The target is a YchJ-like middle NTF2-like domain-containing protein from Actinomycetes: MTVEEPATAEALMRSRFRAFRDGDAAWLLRTWHPTTAPESLDLTGGPDWRGLQIVDTEAGGPDDTTGIVEFRATYRQSDGGIGVQHERSRFVREDGRWFYVDGDVT

The starting binder is a nanobody, numbered sequentially rather than by an antibody scheme: QWQLVESGGGLVQAGGSLRLSCTASGFTIEPYIMGWYRQTAGNEREWVAFINYRGSTLYADSVKGRFTISRDNAKNTVYLQMNSLKPEDTAVYYCAARNKRSYYPRHWGQGTPVTVSS

All structures and outcomes here are computed predictions, with no measurements behind them.

Binder Phe50 in CDR2 rests against target Thr36 and Val101, and binder Tyr104 in CDR3 against target Val105. Should the p.Phe50His/p.Tyr104His mutant bind worse than the starting design?

Result: Yes, far worse in the prediction, which finds no reliable binding arrangement. Histidine may be too polar for these contacts, but the two mutations cannot be judged separately here.

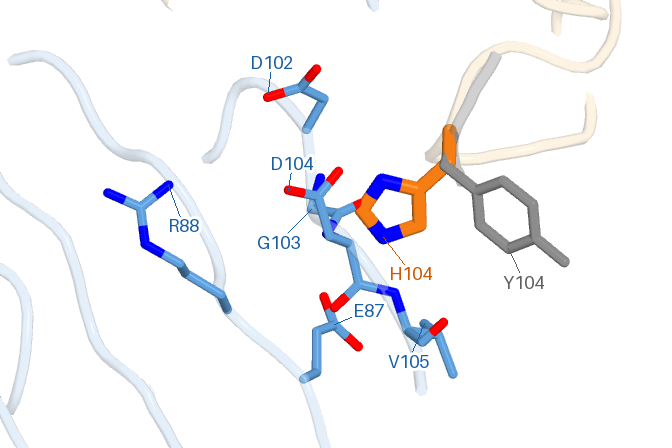
p.Tyr104His overlaid on the earlier pose, with the old side chain gray, the new one orange and target residues, including Glu87 and Val105, blue. Only one of the repeated predictions is pictured each time, with dashes for its possible hydrogen bonds; the description keeps to bonds found in a majority of the models.

Binder Glu30 in CDR1 has no lasting contact with the target. True or false: would p.Glu30Ser outperform the running best?

Result: True, it is predicted to bind better and is carried forward. Ser30 makes no lasting contact either, though binder Phe50 now touches target Asp102. Removing a negative charge may help against this acidic target.

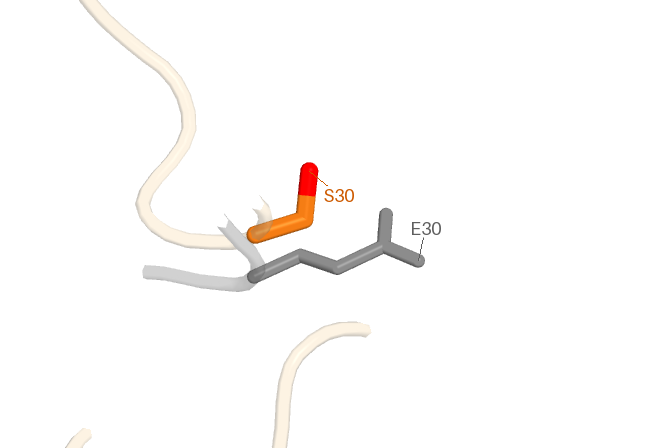
p.Glu30Ser, with no target residue near enough to draw.

In CDR3, binder Arg98 hydrogen-bonds to the backbone of target Thr36, while binder Tyr104 bonds to target Gln85 and Glu87 and touches Val105. Would p.Arg98Gly/p.Tyr104Asn bind less well than the running best?

Result: Yes, predicted binding is far poorer, and no credible complex forms. Glycine cannot supply arginine's hydrogen bond and may loosen the loop, although either mutation could contribute.

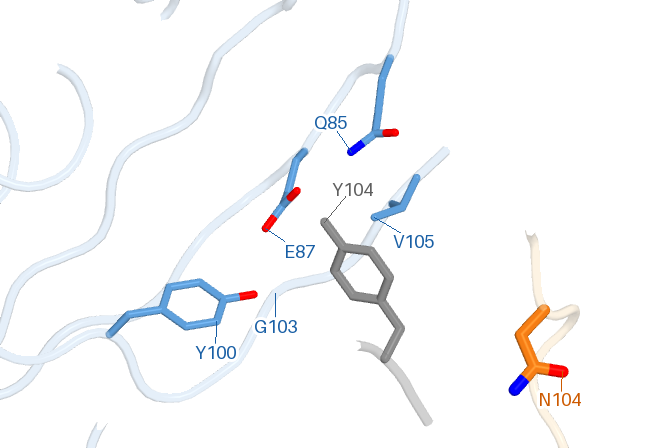
p.Tyr104Asn overlaid on the earlier pose, near target Gln85, Glu87 and Val105.

Binder Ile33 in CDR1 lies against target Thr36. Should p.Ile33His bind worse than the running best?

Result: Yes, it is expected to bind far worse, and its placement is uncertain. A polar ring probably fits poorly where an aliphatic side chain meets the threonine.

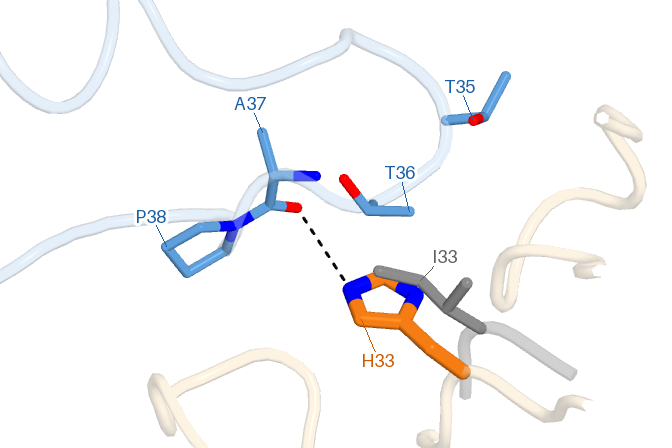
p.Ile33His beside target Thr35, Thr36, Ala37 and Pro38.

Binder Arg101 in CDR3 only grazes target Pro38. True or false: would p.Arg101Gly outperform the running best?

Result: False, it is predicted to underperform badly, with no dependable docking. So faint a contact does not explain the loss; glycine may make CDR3 too flexible.

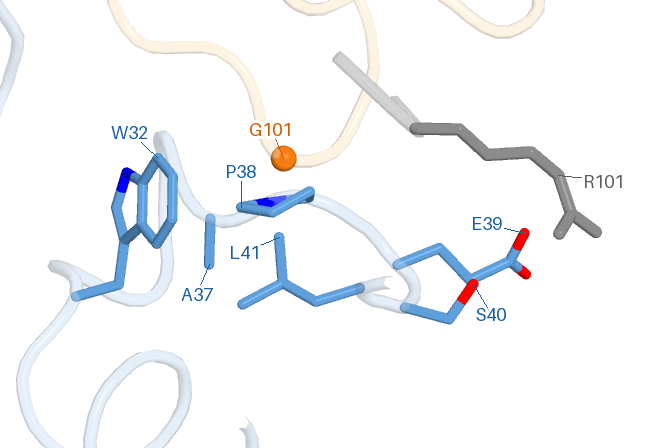
p.Arg101Gly overlaid on the earlier pose, near target Pro38, Glu39 and Ser40.

Binder Asn99 in CDR3 has no stable target contact, and binder Arg101 still brushes target Pro38. Would p.Asn99Tyr/p.Arg101Asn bind less well than the running best?

Result: No, it is predicted to bind better, and both mutations are kept. Tyr99 finds no steady partner, but Asn101 hydrogen-bonds to the backbone and side chain of target Ser40. Binder Glu46 gains a salt bridge to target Arg90, and binder Tyr103 meets target Tyr100. The Ser40 bonds are a plausible cause, though neither mutation is tested alone.

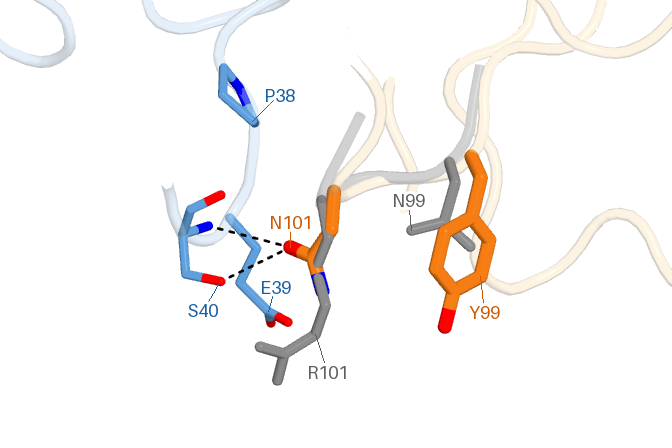
p.Asn99Tyr/p.Arg101Asn with target Pro38, Glu39 and Ser40.

Binder Asn101 now holds target Ser40 through hydrogen bonds. Should p.Asn101Phe bind worse than the running best?

Result: Yes, computed binding is far worse. Phe101 leans on target Glu39 but cannot bond to Ser40, and binder Ser56 loses its bond to target Thr35. This site appears to need a polar group.

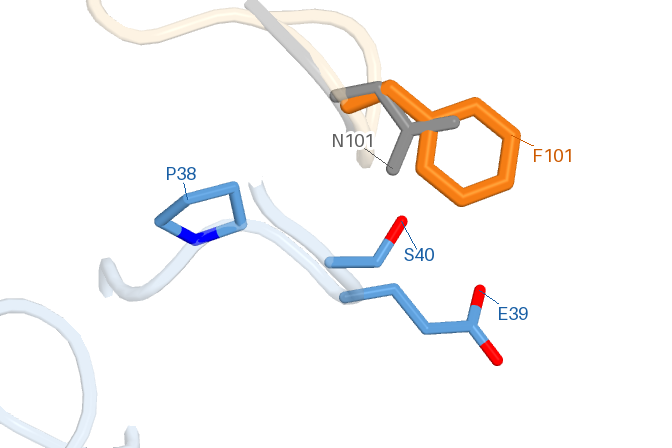
p.Asn101Phe near target Pro38, Glu39 and Ser40.

Starting again from binder Asn101 and its bonds to target Ser40, true or false: would p.Asn101His outperform the running best?

Result: False, the two are predicted to tie, so Asn101 stays. His101 touches target Glu39 and keeps a hydrogen bond to Ser40, which probably explains why it is tolerated where phenylalanine is not. Binder Tyr103 shifts from target Tyr100 to Leu41, and binder Asp61 releases target Thr65.

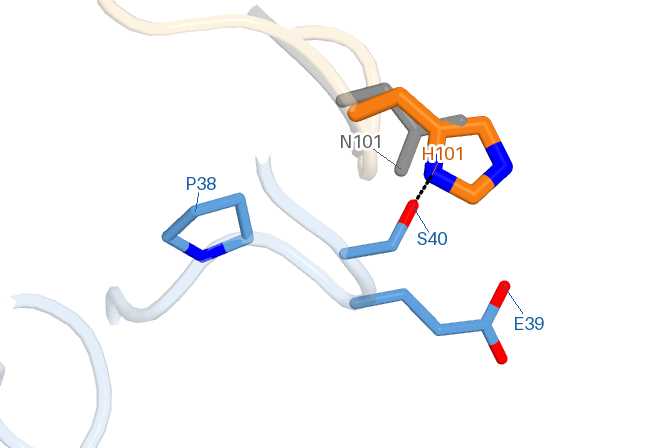
p.Asn101His near target Pro38, Glu39 and Ser40.

Binder Pro105 in CDR3 has no persistent target contact. Would p.Pro105Lys bind less well than the running best?

Result: No, modelled binding improves, and this mutant becomes the running best. Lys105 has no persistent contact either, but its neighbours shift. Binder Tyr103 leaves target Phe20 and Tyr100 to touch Leu41 and bond to the Asp42 backbone. Binder Tyr104 loses its bond to target Gln85, and binder Arg106 nears the like-charged target Arg90. Replacing proline may let the loop settle better, and the added positive charge may suit the acidic target.

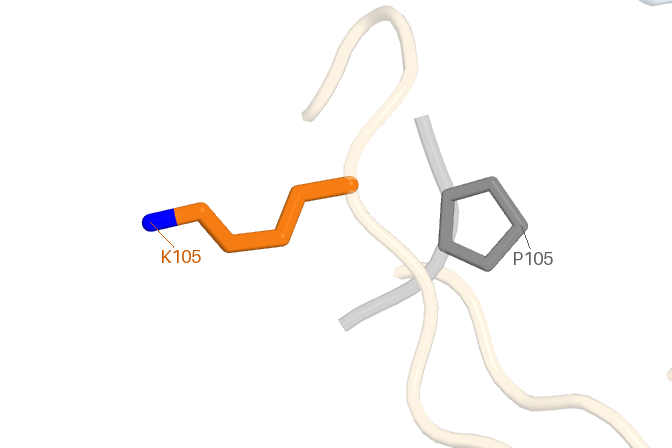
p.Pro105Lys, with no target residue close enough to show.

Binder Arg98 donates a hydrogen bond to the backbone of target Thr36. Should p.Arg98Trp bind worse than the running best?

Result: Yes, far worse by prediction. Trp98 rests on Thr36 without that bond, and the bonds from binder Asp61 to target Thr65 and binder Tyr103 to target Asp42 vanish. A bulky ring seems a poor substitute for arginine's long, flexible donor.

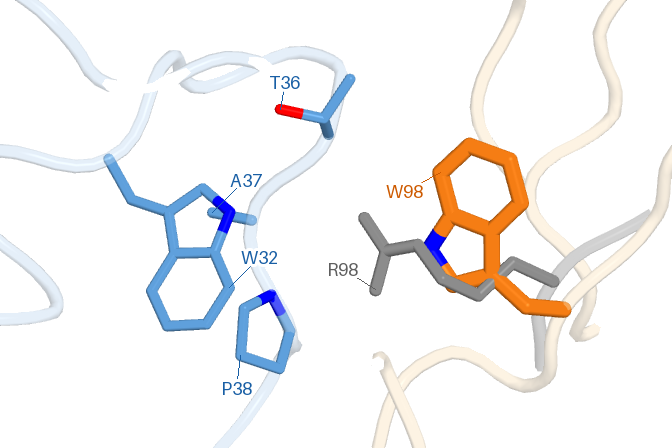
p.Arg98Trp with target Trp32, Thr36, Ala37 and Pro38.

Binder Ser56 in CDR2 hydrogen-bonds to target Thr35. Binder Arg106 in CDR3, though close to target Arg90, forms salt bridges with target Asp102 and Asp104 and bonds to the Gly103 backbone. True or false: would p.Ser56Gly/p.Arg106Gly outperform the running best?

Result: False, it is expected to underperform. Gly56 scarcely reaches Thr35, Gly106 has no stable contact, and binder Asp61 and Tyr103 lose hydrogen bonds. Binder Lys105 now pairs with target Asp102, perhaps cushioning the loss, although it too nears Arg90. Either missing side chain could account for the decline.

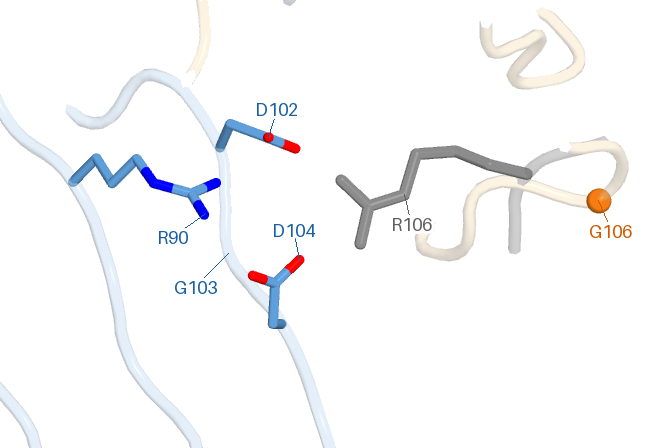
p.Arg106Gly with target Arg90, Asp102, Gly103 and Asp104.

Binder Tyr104 hydrogen-bonds to target Glu87 and lies against both it and Val105. Would p.Tyr104Glu bind less well than the running best?

Result: No, it is predicted to bind about as well, and the running best stands. Glu104 gives up those contacts and sits near the like-charged Glu87, while binder Tyr103 loses its bond to target Asp42. The contacts of Tyr104 apparently contribute little.

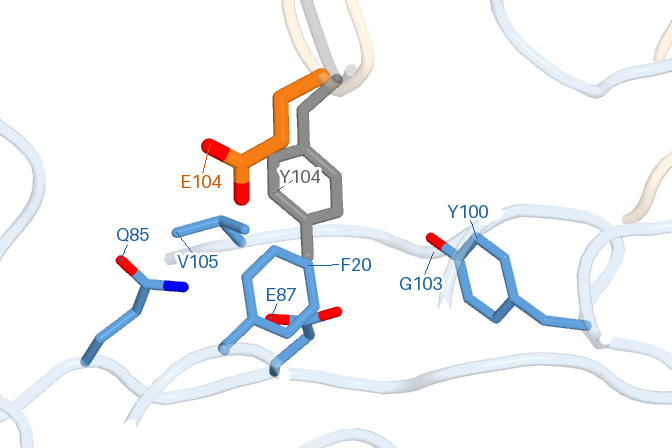
p.Tyr104Glu near target Gln85, Glu87 and Val105.

Binder Phe50 covers target Thr36 and Val101. Should p.Phe50His alone bind worse than the running best?

Result: Yes, predicted binding is far worse. His50 keeps Thr36 and gains a hydrogen bond to target Asp102, but loses Val101, while binder Asn52 and Ser56 lose bonds to target Thr35. The new polar bond seems unable to repay the lost hydrophobic packing. This mutation may also explain the first mutant's outcome.

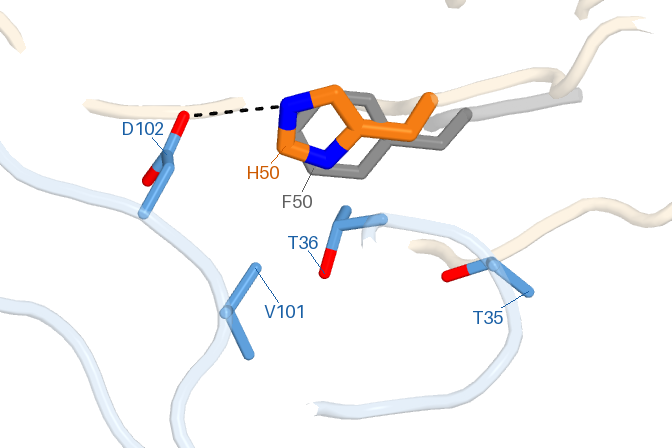
p.Phe50His with target Thr35, Thr36, Val101 and Asp102.

Binder Ile33 touches target Thr36, and binder Tyr104 engages target Glu87 and Val105. True or false: would p.Ile33Leu/p.Tyr104Val outperform the running best?

Result: False, the prediction is a tie, and neither mutation is kept. Leu33 preserves the Thr36 contact, while Val104 has no steady partner. Binder Tyr53 gains a hydrogen bond to target Glu39 as binder Tyr103 loses its bond to target Asp42. Leucine probably does isoleucine's job, and position 104 again looks tolerant.

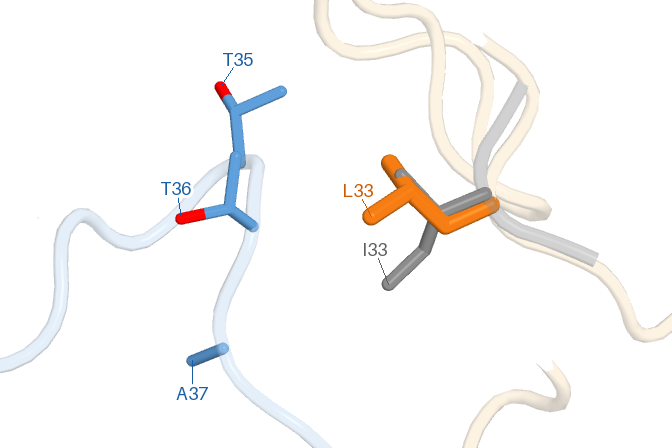
p.Ile33Leu beside target Thr35, Thr36 and Ala37.

Binder Phe50 still spans target Thr36 and Val101. Would p.Phe50Arg bind less well than the running best?

Result: Yes, far less well in the computation, which yields no trustworthy complex. Despite target Asp102 nearby, burying a charge against this largely nonpolar patch is probably costly.

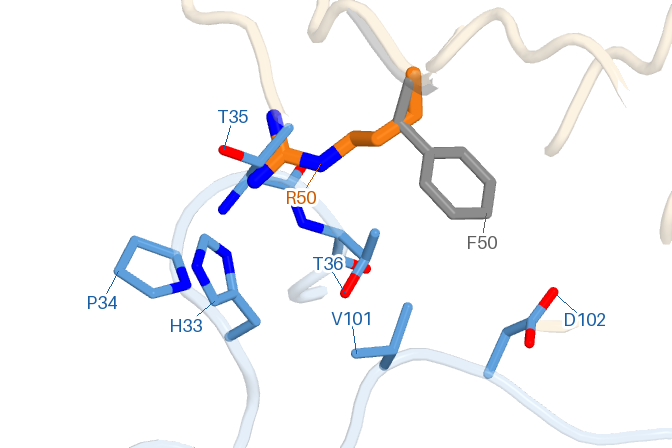
p.Phe50Arg overlaid on the earlier pose, near target Thr36, Val101 and Asp102.

Binder Asn52 in CDR2 sits against target Thr35 and hydrogen-bonds to the backbone of target Pro34 and Thr35. Should p.Asn52Ile bind worse than the running best?

Result: Yes, it is expected to bind far worse, with no settled position on the target. Isoleucine's side chain cannot form hydrogen bonds, so it would likely leave those backbone groups unsatisfied.

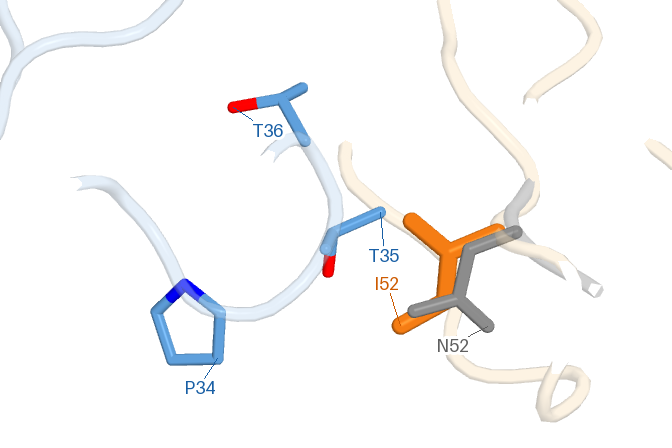
p.Asn52Ile overlaid on the earlier pose, near target Pro34, Thr35 and Thr36.

Binder Ile33 remains pressed against target Thr36. True or false: would p.Ile33Ser outperform the running best?

Result: False, it is predicted to fall far short, and no convincing complex emerges. Small serine and larger histidine both fare poorly while leucine appears tolerated, suggesting a need for aliphatic bulk.

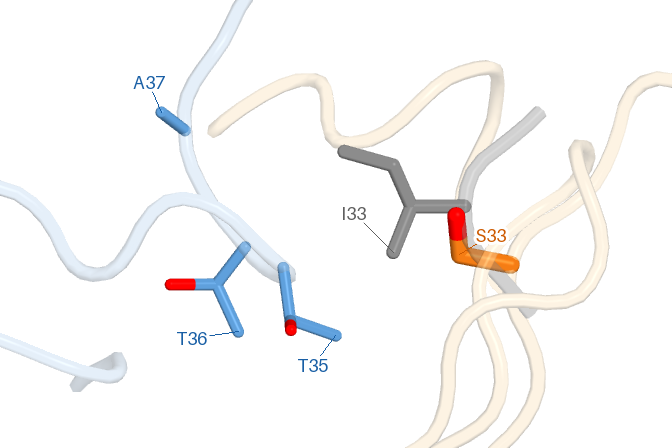
p.Ile33Ser beside target Thr35, Thr36 and Ala37.

The overall best design carries p.Glu30Ser/p.Asn99Tyr/p.Arg101Asn/p.Pro105Lys, has a confidently modelled interface, and is predicted to bind far better than the start: QWQLVESGGGLVQAGGSLRLSCTASGFTISPYIMGWYRQTAGNEREWVAFINYRGSTLYADSVKGRFTISRDNAKNTVYLQMNSLKPEDTAVYYCAARYKNSYYKRHWGQGTPVTVSS

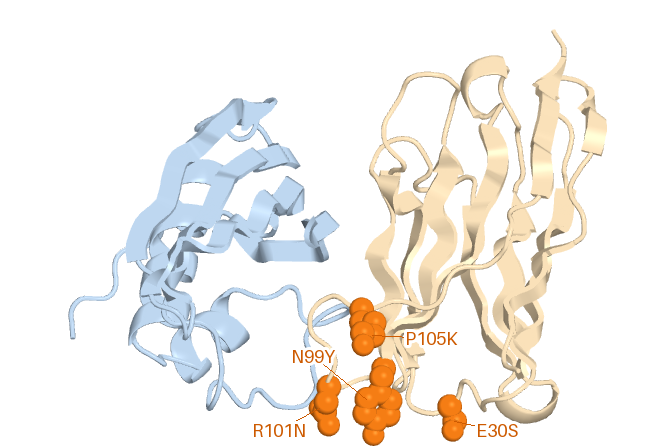
The whole final complex, with the target pale blue, the binder pale orange and side chains that differ from the start as orange spheres.

The predictions favor a binder that closely complements the target loop from Pro34 to Ser40. On the binder, that means an aliphatic residue at 33, phenylalanine at 50 to span target Thr36 and Val101, Asn52 and Arg98 to bond to the loop's backbone, and asparagine or histidine at 101 to bond to target Ser40. Binder Ser56 and Arg106, tested only together, are worth keeping for their polar contacts. The framework also meets the target, with binder Glu46 pairing with target Arg88 and Arg90 and binder Trp47 covering target Val92 and Val101, though no mutant tests these.

The predictions also favor serine over glutamate at binder position 30 and lysine over proline at 105, neither in steady contact, while position 104 tolerates change. They disfavor polar or charged residues at 33 and 50, hydrophobic replacements for the hydrogen-bonding side chains at 52, 98 and 101, and glycine at 101 and possibly elsewhere in CDR3.